# Substitutions in an antibody Fv against a nuclear transport factor 2 family protein

A glycine, just past a pair of loop asparagines, offered a patch of bare backbone at this site on a nuclear transport factor 2 family protein from the Terrabacteria group. All structures and binding effects described here were computed, not measured.

Target sequence: MKLEVMYHCGNAPKMERVIDLTIALSKKDIDTVKTHVREDFTWKIVGENHVVKLEQLSQTLTTKPQILELIVKNALSHGKGAMCEGIMTFNNGLTYEFCNIVQFVNTAKDALIKEAHTYFIKT

Starting Fv: VH: QVQLVQSGAEVKKPGASVKVSCKASGYTFIDALMNWMRQAPGQGLEWMGWIIVRNGLTTYADKFQGRVTFTLDTSISTAYMELSRLRSDDTAVYYCARIYRKSGIDALDYWGQGTLVTVSS VL: DVVMTQSPLSLPVTLGQPASISCRSSQSLLAIDGNTLLHWYLQKPGQSPQLLIYLVSNRASGVPDRFSGSGSGTDFTLKISRVEAEDVGVYYCMQNYMAPFTFGQGTKLEIK

In silico complex, binder last:
Amino acid sequence: MKLEVMYHCGNAPKMERVIDLTIALSKKDIDTVKTHVREDFTWKIVGENHVVKLEQLSQTLTTKPQILELIVKNALSHGKGAMCEGIMTFNNGLTYEFCNIVQFVNTAKDALIKEAHTYFIKT
Amino acid sequence: QVQLVQSGAEVKKPGASVKVSCKASGYTFIDALMNWMRQAPGQGLEWMGWIIVRNGLTTYADKFQGRVTFTLDTSISTAYMELSRLRSDDTAVYYCARIYRKSGIDALDYWGQGTLVTVSS
Amino acid sequence: DVVMTQSPLSLPVTLGQPASISCRSSQSLLAIDGNTLLHWYLQKPGQSPQLLIYLVSNRASGVPDRFSGSGSGTDFTLKISRVEAEDVGVYYCMQNYMAPFTFGQGTKLEIK
């Protein structure tokens, strides 16, 4: 997977966490995802009619096309929330703008993520 | 009046390489994904890979990985497919076809006329 | 890899009669945007393939309304309500949901 993180850097731990989760999901790296999320973690791709639980994550990702290029353009965080946005190119050649929004269990630096919502807009 | 025009038929010996061109007109070339397929005589269609015209990112089918290279010359709206170390079972008609990002069709909507490559001793 | 399986592989049809071609995928082809990336092509004798139906059920420009596509999940169907002589050729279903893009084996439609 080709990776570009445009926004940065800096001392923004929650922004780094949402970017790291986005990269792990894009690589289908389940072991890394598990280090970021709570055991009862839920993931919703907005527009799909179901919520993916952590126990379903492997099966869900196996049937998705691989991401060949991930560009993270921007990230923001406040309180228990963080988000990043950018561009994904799948191995079917389709390109999407995405926004990934996460909620942490608390504001601690090492807090686990309890839920994520992902929006895609085809470009 | 979208059109994809391919280079002419070629006869090659085993071990040689072939480079097929595909010249596009009637649309914005950089907004497309260019795909390459082949069809052996009397056989079905086989996808070889694609190239994103805007950034040159490629994907090759595993079968062709290491033997095929896709390139572009955007100044003349032309895509190229080069297949090396040819063997007799590479004898086929080779097609280019586009997927146009802005059409909403998400399919191979326009195809070139095909280029026959014959590999024989 | 996503396997596309067509049935039948040979389809002799009397002029003016309906025809139906089945295609099955080895997994869902439903993309994030809600579209199912399943398409149908016709290759007439001596010609390049041409797009007939895209995204399961949409007719490509210039395709007569006697052609229709349908399907859900992994099972898809192309129908011709009344076969005409110009419909002769090989029909392919095709997925571009994930690489490698794969075609069905083809269905050769012949008159008689």
């Amino acid at each position: 997977m080709k990776l570009e993180v445009m926004y940065h850097c800096g001392n923004a731990p929650k922004m780094e966490r949402v970017i790291d989760l986005t990269i792990a999901l894009s690589k289908k790296d389940i072991d890394t995802v598990k280090t970021h999320v709570r055991e009862d973690f839920t993931w919703k791709i907005v527009g799909e009619n179901h919520v993916v639980k952590l126990e379903q994550l492997s099966q869900t990702l196996t049937t998705k096309p691989q991401i060949l290029e991930l560009i993270v353009k921007n990230a923001l965080s406040h309180g228990k929330g963080a988000m990043c946005e950018g561009i994904m190119t799948f191995n079917n050649g389709l390109t999407y703008e995405f926004c990934n929004i996460v909620q942490f269990v608390n504001t601690a630096k090492d807090a686990l993520i309890k839920e994520a919502h992902t929006y895609f807009i085809k470009t | 009046q979208v059109q994809l025009v391919q280079s002419g038929a070629e006869v090659k010996k085993p071990g040689a390489s072939v480079k097929v061109s595909c010249k596009a007109s009637g649309y914005t070339f950089i907004d497309a994904l260019m795909n390459w397929m082949r069809q052996a005589p009397g056989q079905g269609l086989e996808w070889m890979g694609w190239i994103i015209v805007r950034n040159g990112l490629t994907t090759y089918a595993d079968k062709f990985q290491g033997r095929v290279t896709f390139t572009l010359d955007t100044s003349i709206s032309t895509a190229y497919m080069e297949l090396s170390r040819l063997r007799s079972d590479d004898t086929a008609v080779y097609y280019c076809a586009r997927i146009y990002r802005k059409s909403g069709i998400d399919a191979l909507d326009y195809w070139g006329q095909g280029t026959l490559v014959t590999v024989s001793s | 890899d996503v396997v596309m399986t067509q049935s039948p592989l040979s389809l002799p049809v009397t002029l003016g009669q309906p025809a139906s071609i089945s295609c099955r995928s080895s997994q869902s082809l439903l993309a994030i945007d809600g579209n199912t990336l399943l398409h149908w092509y016709l290759q007439k004798p001596g010609q390049s393939p041409q797009l007939l139906i895209y995204l399961v059920s949409n007719r490509a420009s210039g395709v007569p309304d006697r052609f229709s596509g349908s399907g859900s999940g992994t099972d898809f169907t192309l129908k011709i309500s009344r076969v005409e002589a110009e419909d002769v050729g090989v029909y392919y279903c095709m997925q571009n949901y994930m690489a490698p893009f794969t075609f069905g084996q083809g269905t050769k439609l012949e008159i008689k």

Binder residues carry H: or L: for the heavy or light chain, and target residues have no prefix. Numbering is sequential along each chain.

1. The starting design, as the initial lead, received L:D33Q and L:F101Q. L:Asp33 in CDR-L1 had formed a salt bridge with Lys122, and L:Phe101 in CDR-L3 had rested against Asn92. The variant was predicted to bind about as strongly and was not kept. L:Gln33 hydrogen-bonded to the backbone of Phe120 and Lys122, perhaps offsetting the lost salt bridge, while L:Gln101 only grazed Asn92.

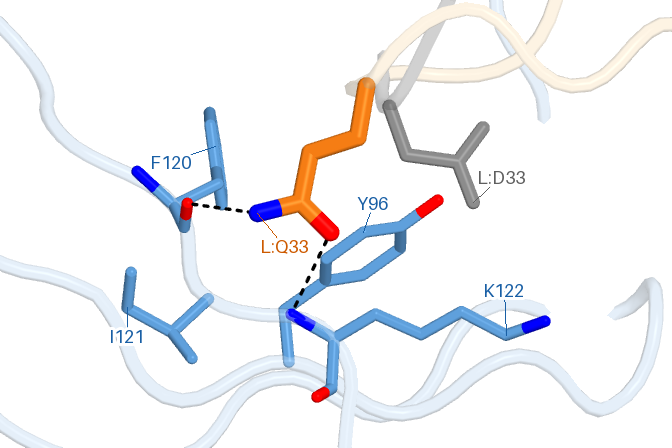
L:D33Q near Tyr96, Phe120 and Lys122, with the old side chain gray, the new one orange and target residues blue. These views use one predicted model apiece and draw its polar contacts as dashes; some don't hold up in repeat predictions, and the text doesn't count them.

2. H:I52K and H:L57M changed CDR-H2, where H:Ile52 had brushed Thr89 and Gly93 and H:Leu57 had leaned on Leu68. Put simply, the pair was predicted to make the binder stick more tightly, and this became the current lead. H:Lys52 hydrogen-bonded to Thr95, and H:Met57 spread across Leu68, Glu69 and Thr89. The longer reach of either side chain may have helped.

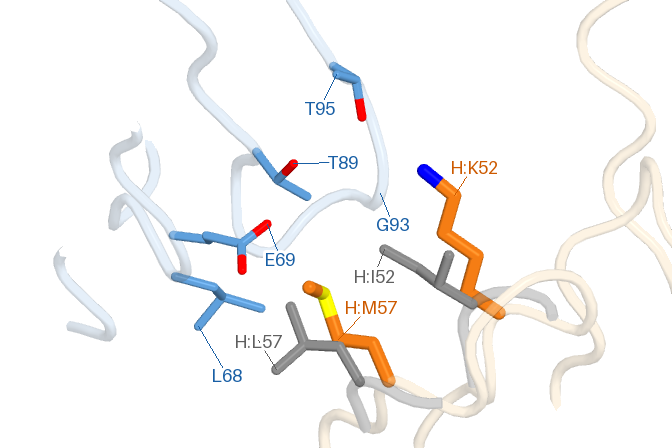
H:I52K and H:L57M with Leu68, Glu69, Thr89, Gly93 and Thr95.

3. H:W50L and L:Y97V replaced two aromatics. H:Trp50 in CDR-H2 had covered Leu68 and Asn91 through Gly93, hydrogen-bonding to the Asn91 backbone. L:Tyr97 in CDR-L3 had touched Pro65 and bonded to Asn92 and the Thr63 backbone. The model expected binding to fall, so the lead stood. H:Leu50 retained only Asn92 and Gly93, and L:Val97 only its main-chain bond to Asn92. The smaller side chains presumably left too much surface uncovered, though their effects were not separated.

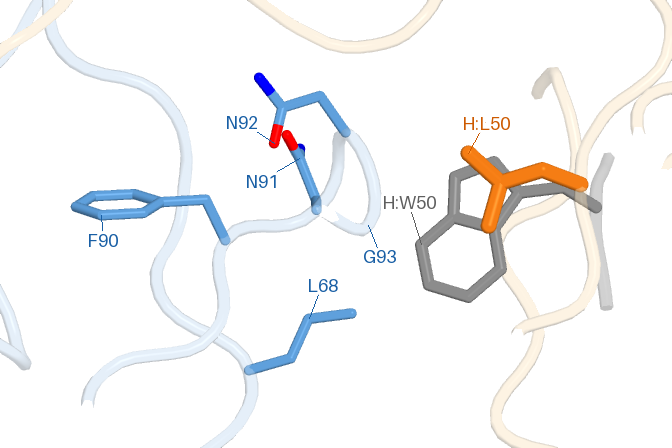
H:W50L with Leu68 and Phe90 through Gly93.

4. L:A60F enlarged a CDR-L2 residue that had made no lasting contact with the target. This variant was expected to bind about as strongly as the current lead and was set aside. The phenylalanine found no partner either, apparently lying too far from the interface.

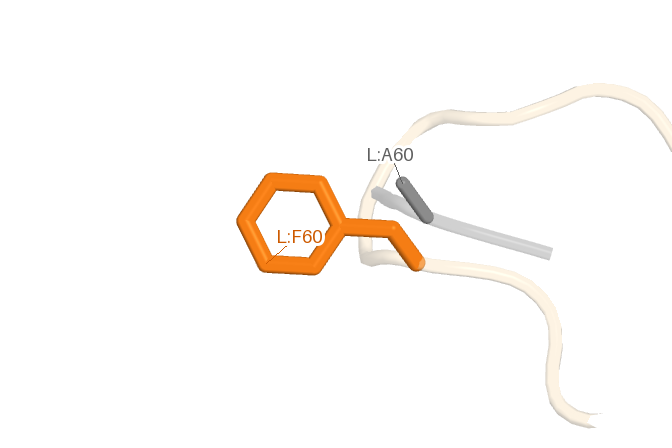
L:A60F, with no target residue close enough to draw.

5. L:F101T removed the ring that lay against Asn92. In the prediction, the binder stuck much as before, and the lead was unchanged. L:Thr101 had no persistent target contact, while H:Arg101 gained contacts with Lys122 and the Thr95 backbone. As with glutamine here, the result suggested that the ring contributed little.

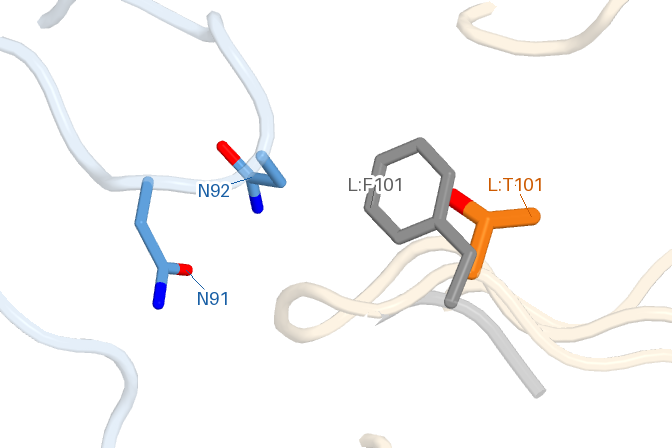
L:F101T beside Asn91 and Asn92.

6. H:R101L replaced a CDR-H3 arginine that had lain against Leu94 and hydrogen-bonded to the Asn92 backbone. The model expected binding to rise, and the variant became the current lead. H:Leu101 only skimmed Gly93, Leu94 and Thr123, while L:Met98 picked up a contact with Lys64. The leucine's own contacts hardly explained the gain, but removing a positive charge near Lys122 may have.

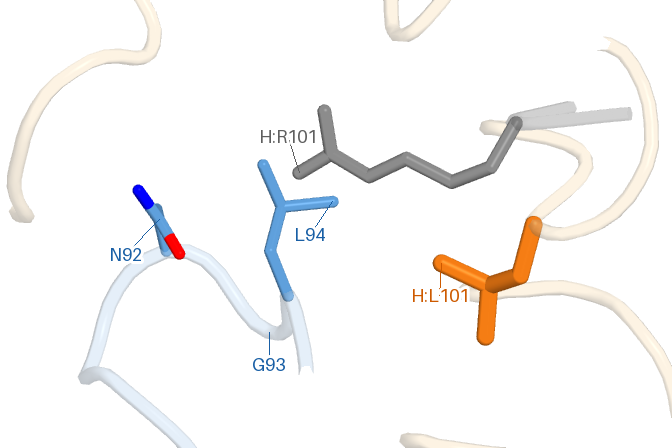
H:R101L with Asn92, Gly93 and Leu94.

7. H:L33F came with H:D106R. H:Leu33 in CDR-H1 had sat on Gly93, and H:Asp106 in CDR-H3 had formed a salt bridge with Lys122. The variant was predicted to bind far less strongly and was dropped. H:Phe33 still covered Gly93, but H:Arg106 put a positive charge against Lys122, and the hydrogen bonds from H:Lys52 to Thr95 and L:Asp33 to Tyr96 disappeared. Repulsion seemed the likeliest cause, although the bulkier phenylalanine could have contributed.

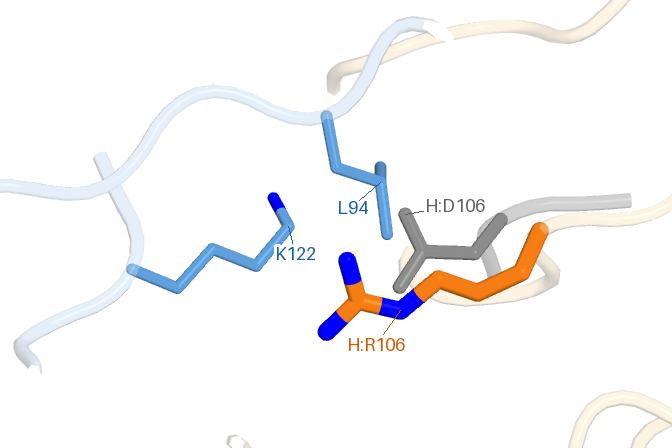
H:D106R with Leu94 and Lys122.

8. H:L33T and L:A99Y altered the leucine on Gly93 and a CDR-L3 alanine that had nestled against Asn91, bonding to it through its own backbone. Put simply, the modelled binder stuck far less tightly, and neither substitution was kept. H:Thr33 lost steady contact with the target, and L:Tyr99 lost the hydrogen bond and scarcely met Asn91. Threonine may have been too short, tyrosine too large for such a close approach, or both.

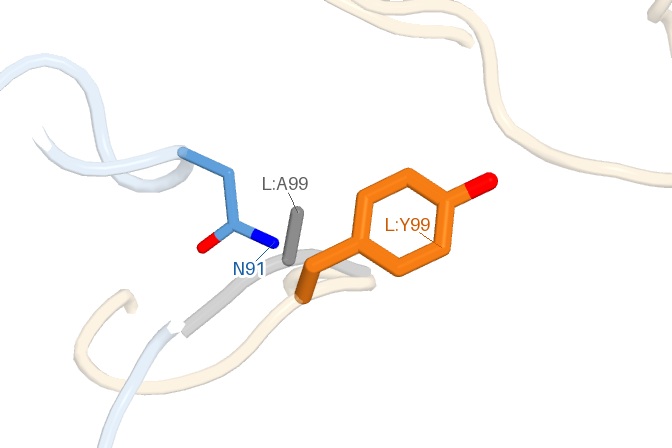
L:A99Y beside Asn91.

9. H:L101H was paired with L:Q27T. H:Leu101 had lightly touched Gly93, Leu94 and Thr123, while L:Gln27 in CDR-L1 had lain along Thr63 and bonded to its backbone. Binding was expected to fall, and the lead stayed. H:His101 settled against Leu94, but L:Thr27 hardly reached Thr63, and L:Met98 left Lys64. The cost could have come from a polar ring beside a hydrophobic residue or from the looser hold on Thr63.

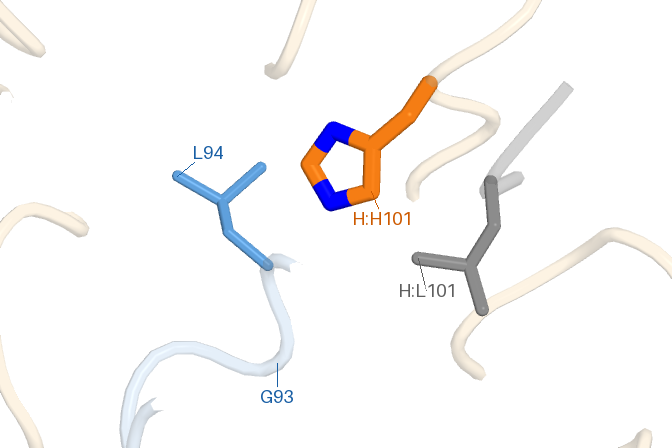
H:L101H with Gly93 and Leu94.

10. H:W50H alone replaced the tryptophan spanning Leu68 and Asn91 through Gly93. The variant was predicted to bind less strongly and was discarded. Histidine preserved the hydrogen bond to the Asn91 backbone but lost the packing. Consistent with the earlier leucine variant, this suggested that the indole's broad face mattered.

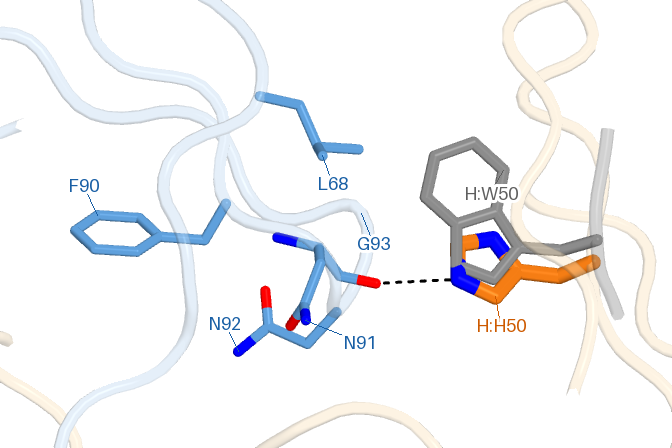
H:W50H with Leu68 and Phe90 through Gly93.

11. L:Q27L and L:N96S changed the glutamine bonded to Thr63 and a CDR-L3 asparagine at the fringe of Asn92. The binder was predicted to stick about as before, so the lead remained. L:Leu27 lay against Thr63 without a hydrogen bond, and L:Ser96 stayed marginal. Reaching Thr63 may therefore have mattered more than bonding to it.

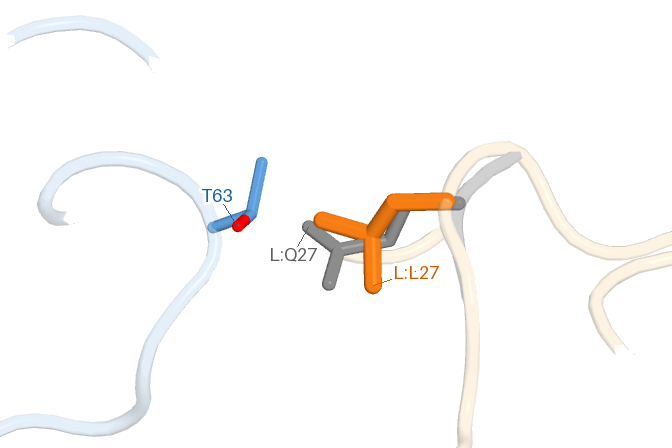
L:Q27L beside Thr63.

12. L:I32V came with L:Y97F. L:Ile32 in CDR-L1 had contacted Phe90, Tyr96 and Phe120, and L:Tyr97 had engaged Thr63, Pro65 and Asn92. The model expected binding to rise, making this the current lead. L:Val32 kept the aromatic contacts and added Ile45. L:Phe97 gave up the Thr63 hydrogen bond, kept its other partners and gained Lys64. Nearby, L:Leu30 met Glu48, and the L:Asn96 backbone bonded to Asn92. Trimming one or both side chains perhaps let the light-chain loops sit closer.

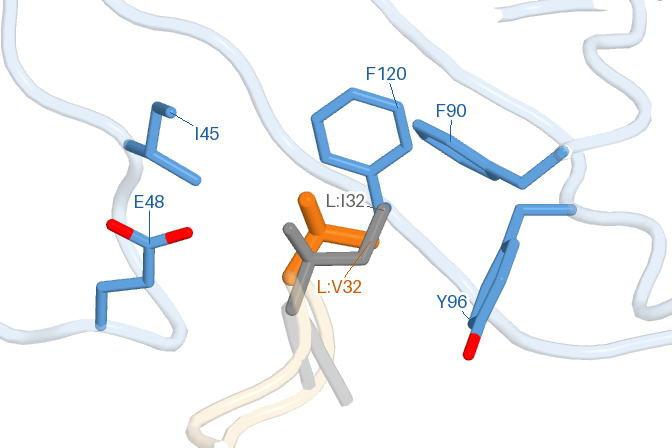
L:I32V with Ile45, Glu48, Phe90, Tyr96 and Phe120.

13. H:A32D changed a CDR-H1 residue with no stable target contact, while H:K52I removed the lysine bonded to Thr95 and the Gly93 backbone. The variant was expected to bind about as strongly and was not adopted. H:Asp32 found no partner, and H:Ile52 merely brushed Thr89 and Gly93. New contacts elsewhere, with Leu94 and Thr123, may have compensated, or the lysine's bonds may have been worth little.

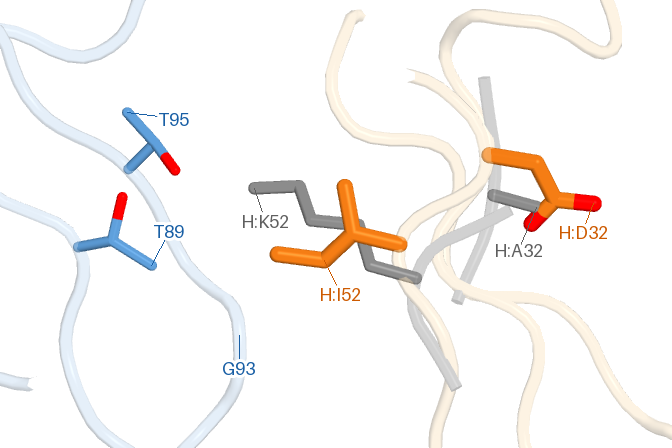
H:K52I and H:A32D with Thr89, Gly93 and Thr95.

14. L:F101T, now made in the current lead, again took the ring away from Asn92. Put simply, predicted binding was much as before, and the lead stood. The threonine again made no lasting contact, while H:Asp106 and L:Leu37 picked up Leu94. The ring appeared dispensable in this background too.

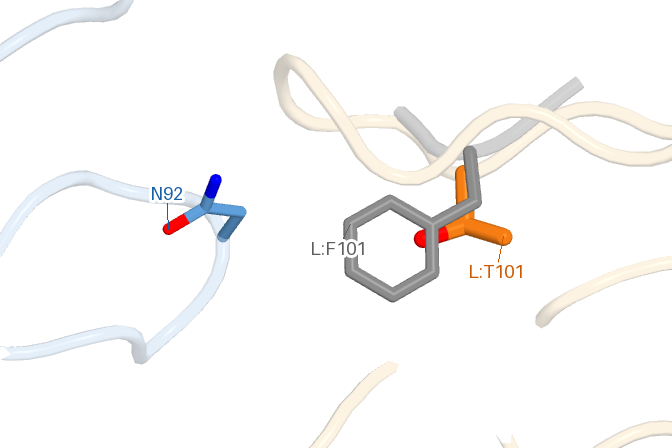
L:F101T beside Asn92.

The best design was variant 12, carrying H:I52K, H:L57M, H:R101L, L:I32V and L:Y97F. It was predicted to bind far better than the start, with a confidently modelled interface.

Its sequence: VH: QVQLVQSGAEVKKPGASVKVSCKASGYTFIDALMNWMRQAPGQGLEWMGWIKVRNGMTTYADKFQGRVTFTLDTSISTAYMELSRLRSDDTAVYYCARIYLKSGIDALDYWGQGTLVTVSS VL: DVVMTQSPLSLPVTLGQPASISCRSSQSLLAVDGNTLLHWYLQKPGQSPQLLIYLVSNRASGVPDRFSGSGSGTDFTLKISRVEAEDVGVYYCMQNFMAPFTFGQGTKLEIK

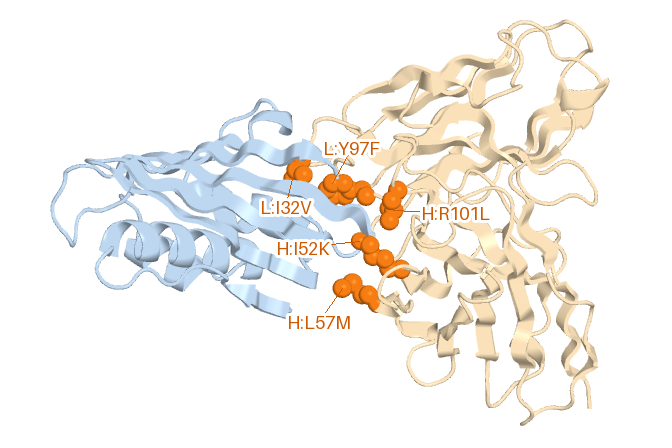
The final complex, with the target pale blue, the binder pale orange and side chains that differ from the start as orange spheres.

The predictions favored a binder that closely covered Asn91 through Gly93, most clearly with a broad tryptophan at H:50. Paired substitutions, which gave less certain evidence, pointed to leucine at H:33, a small alanine at L:99 and an acid at H:106 facing Lys122. Around that core, the model preferred leucine to arginine at H:101. It also favored lysine at H:52 together with methionine at H:57, though the lysine appeared replaceable, and valine at L:32 against the aromatic patch together with phenylalanine at L:97 over Lys64 and Pro65. L:60 and L:101 tolerated the changes tried, and L:27 accepted a leucine that still reached Thr63. The predictions argued against positive charge near Lys122, a smaller side chain at H:50 and, more tentatively, bulk at L:99 or a short polar residue at H:33.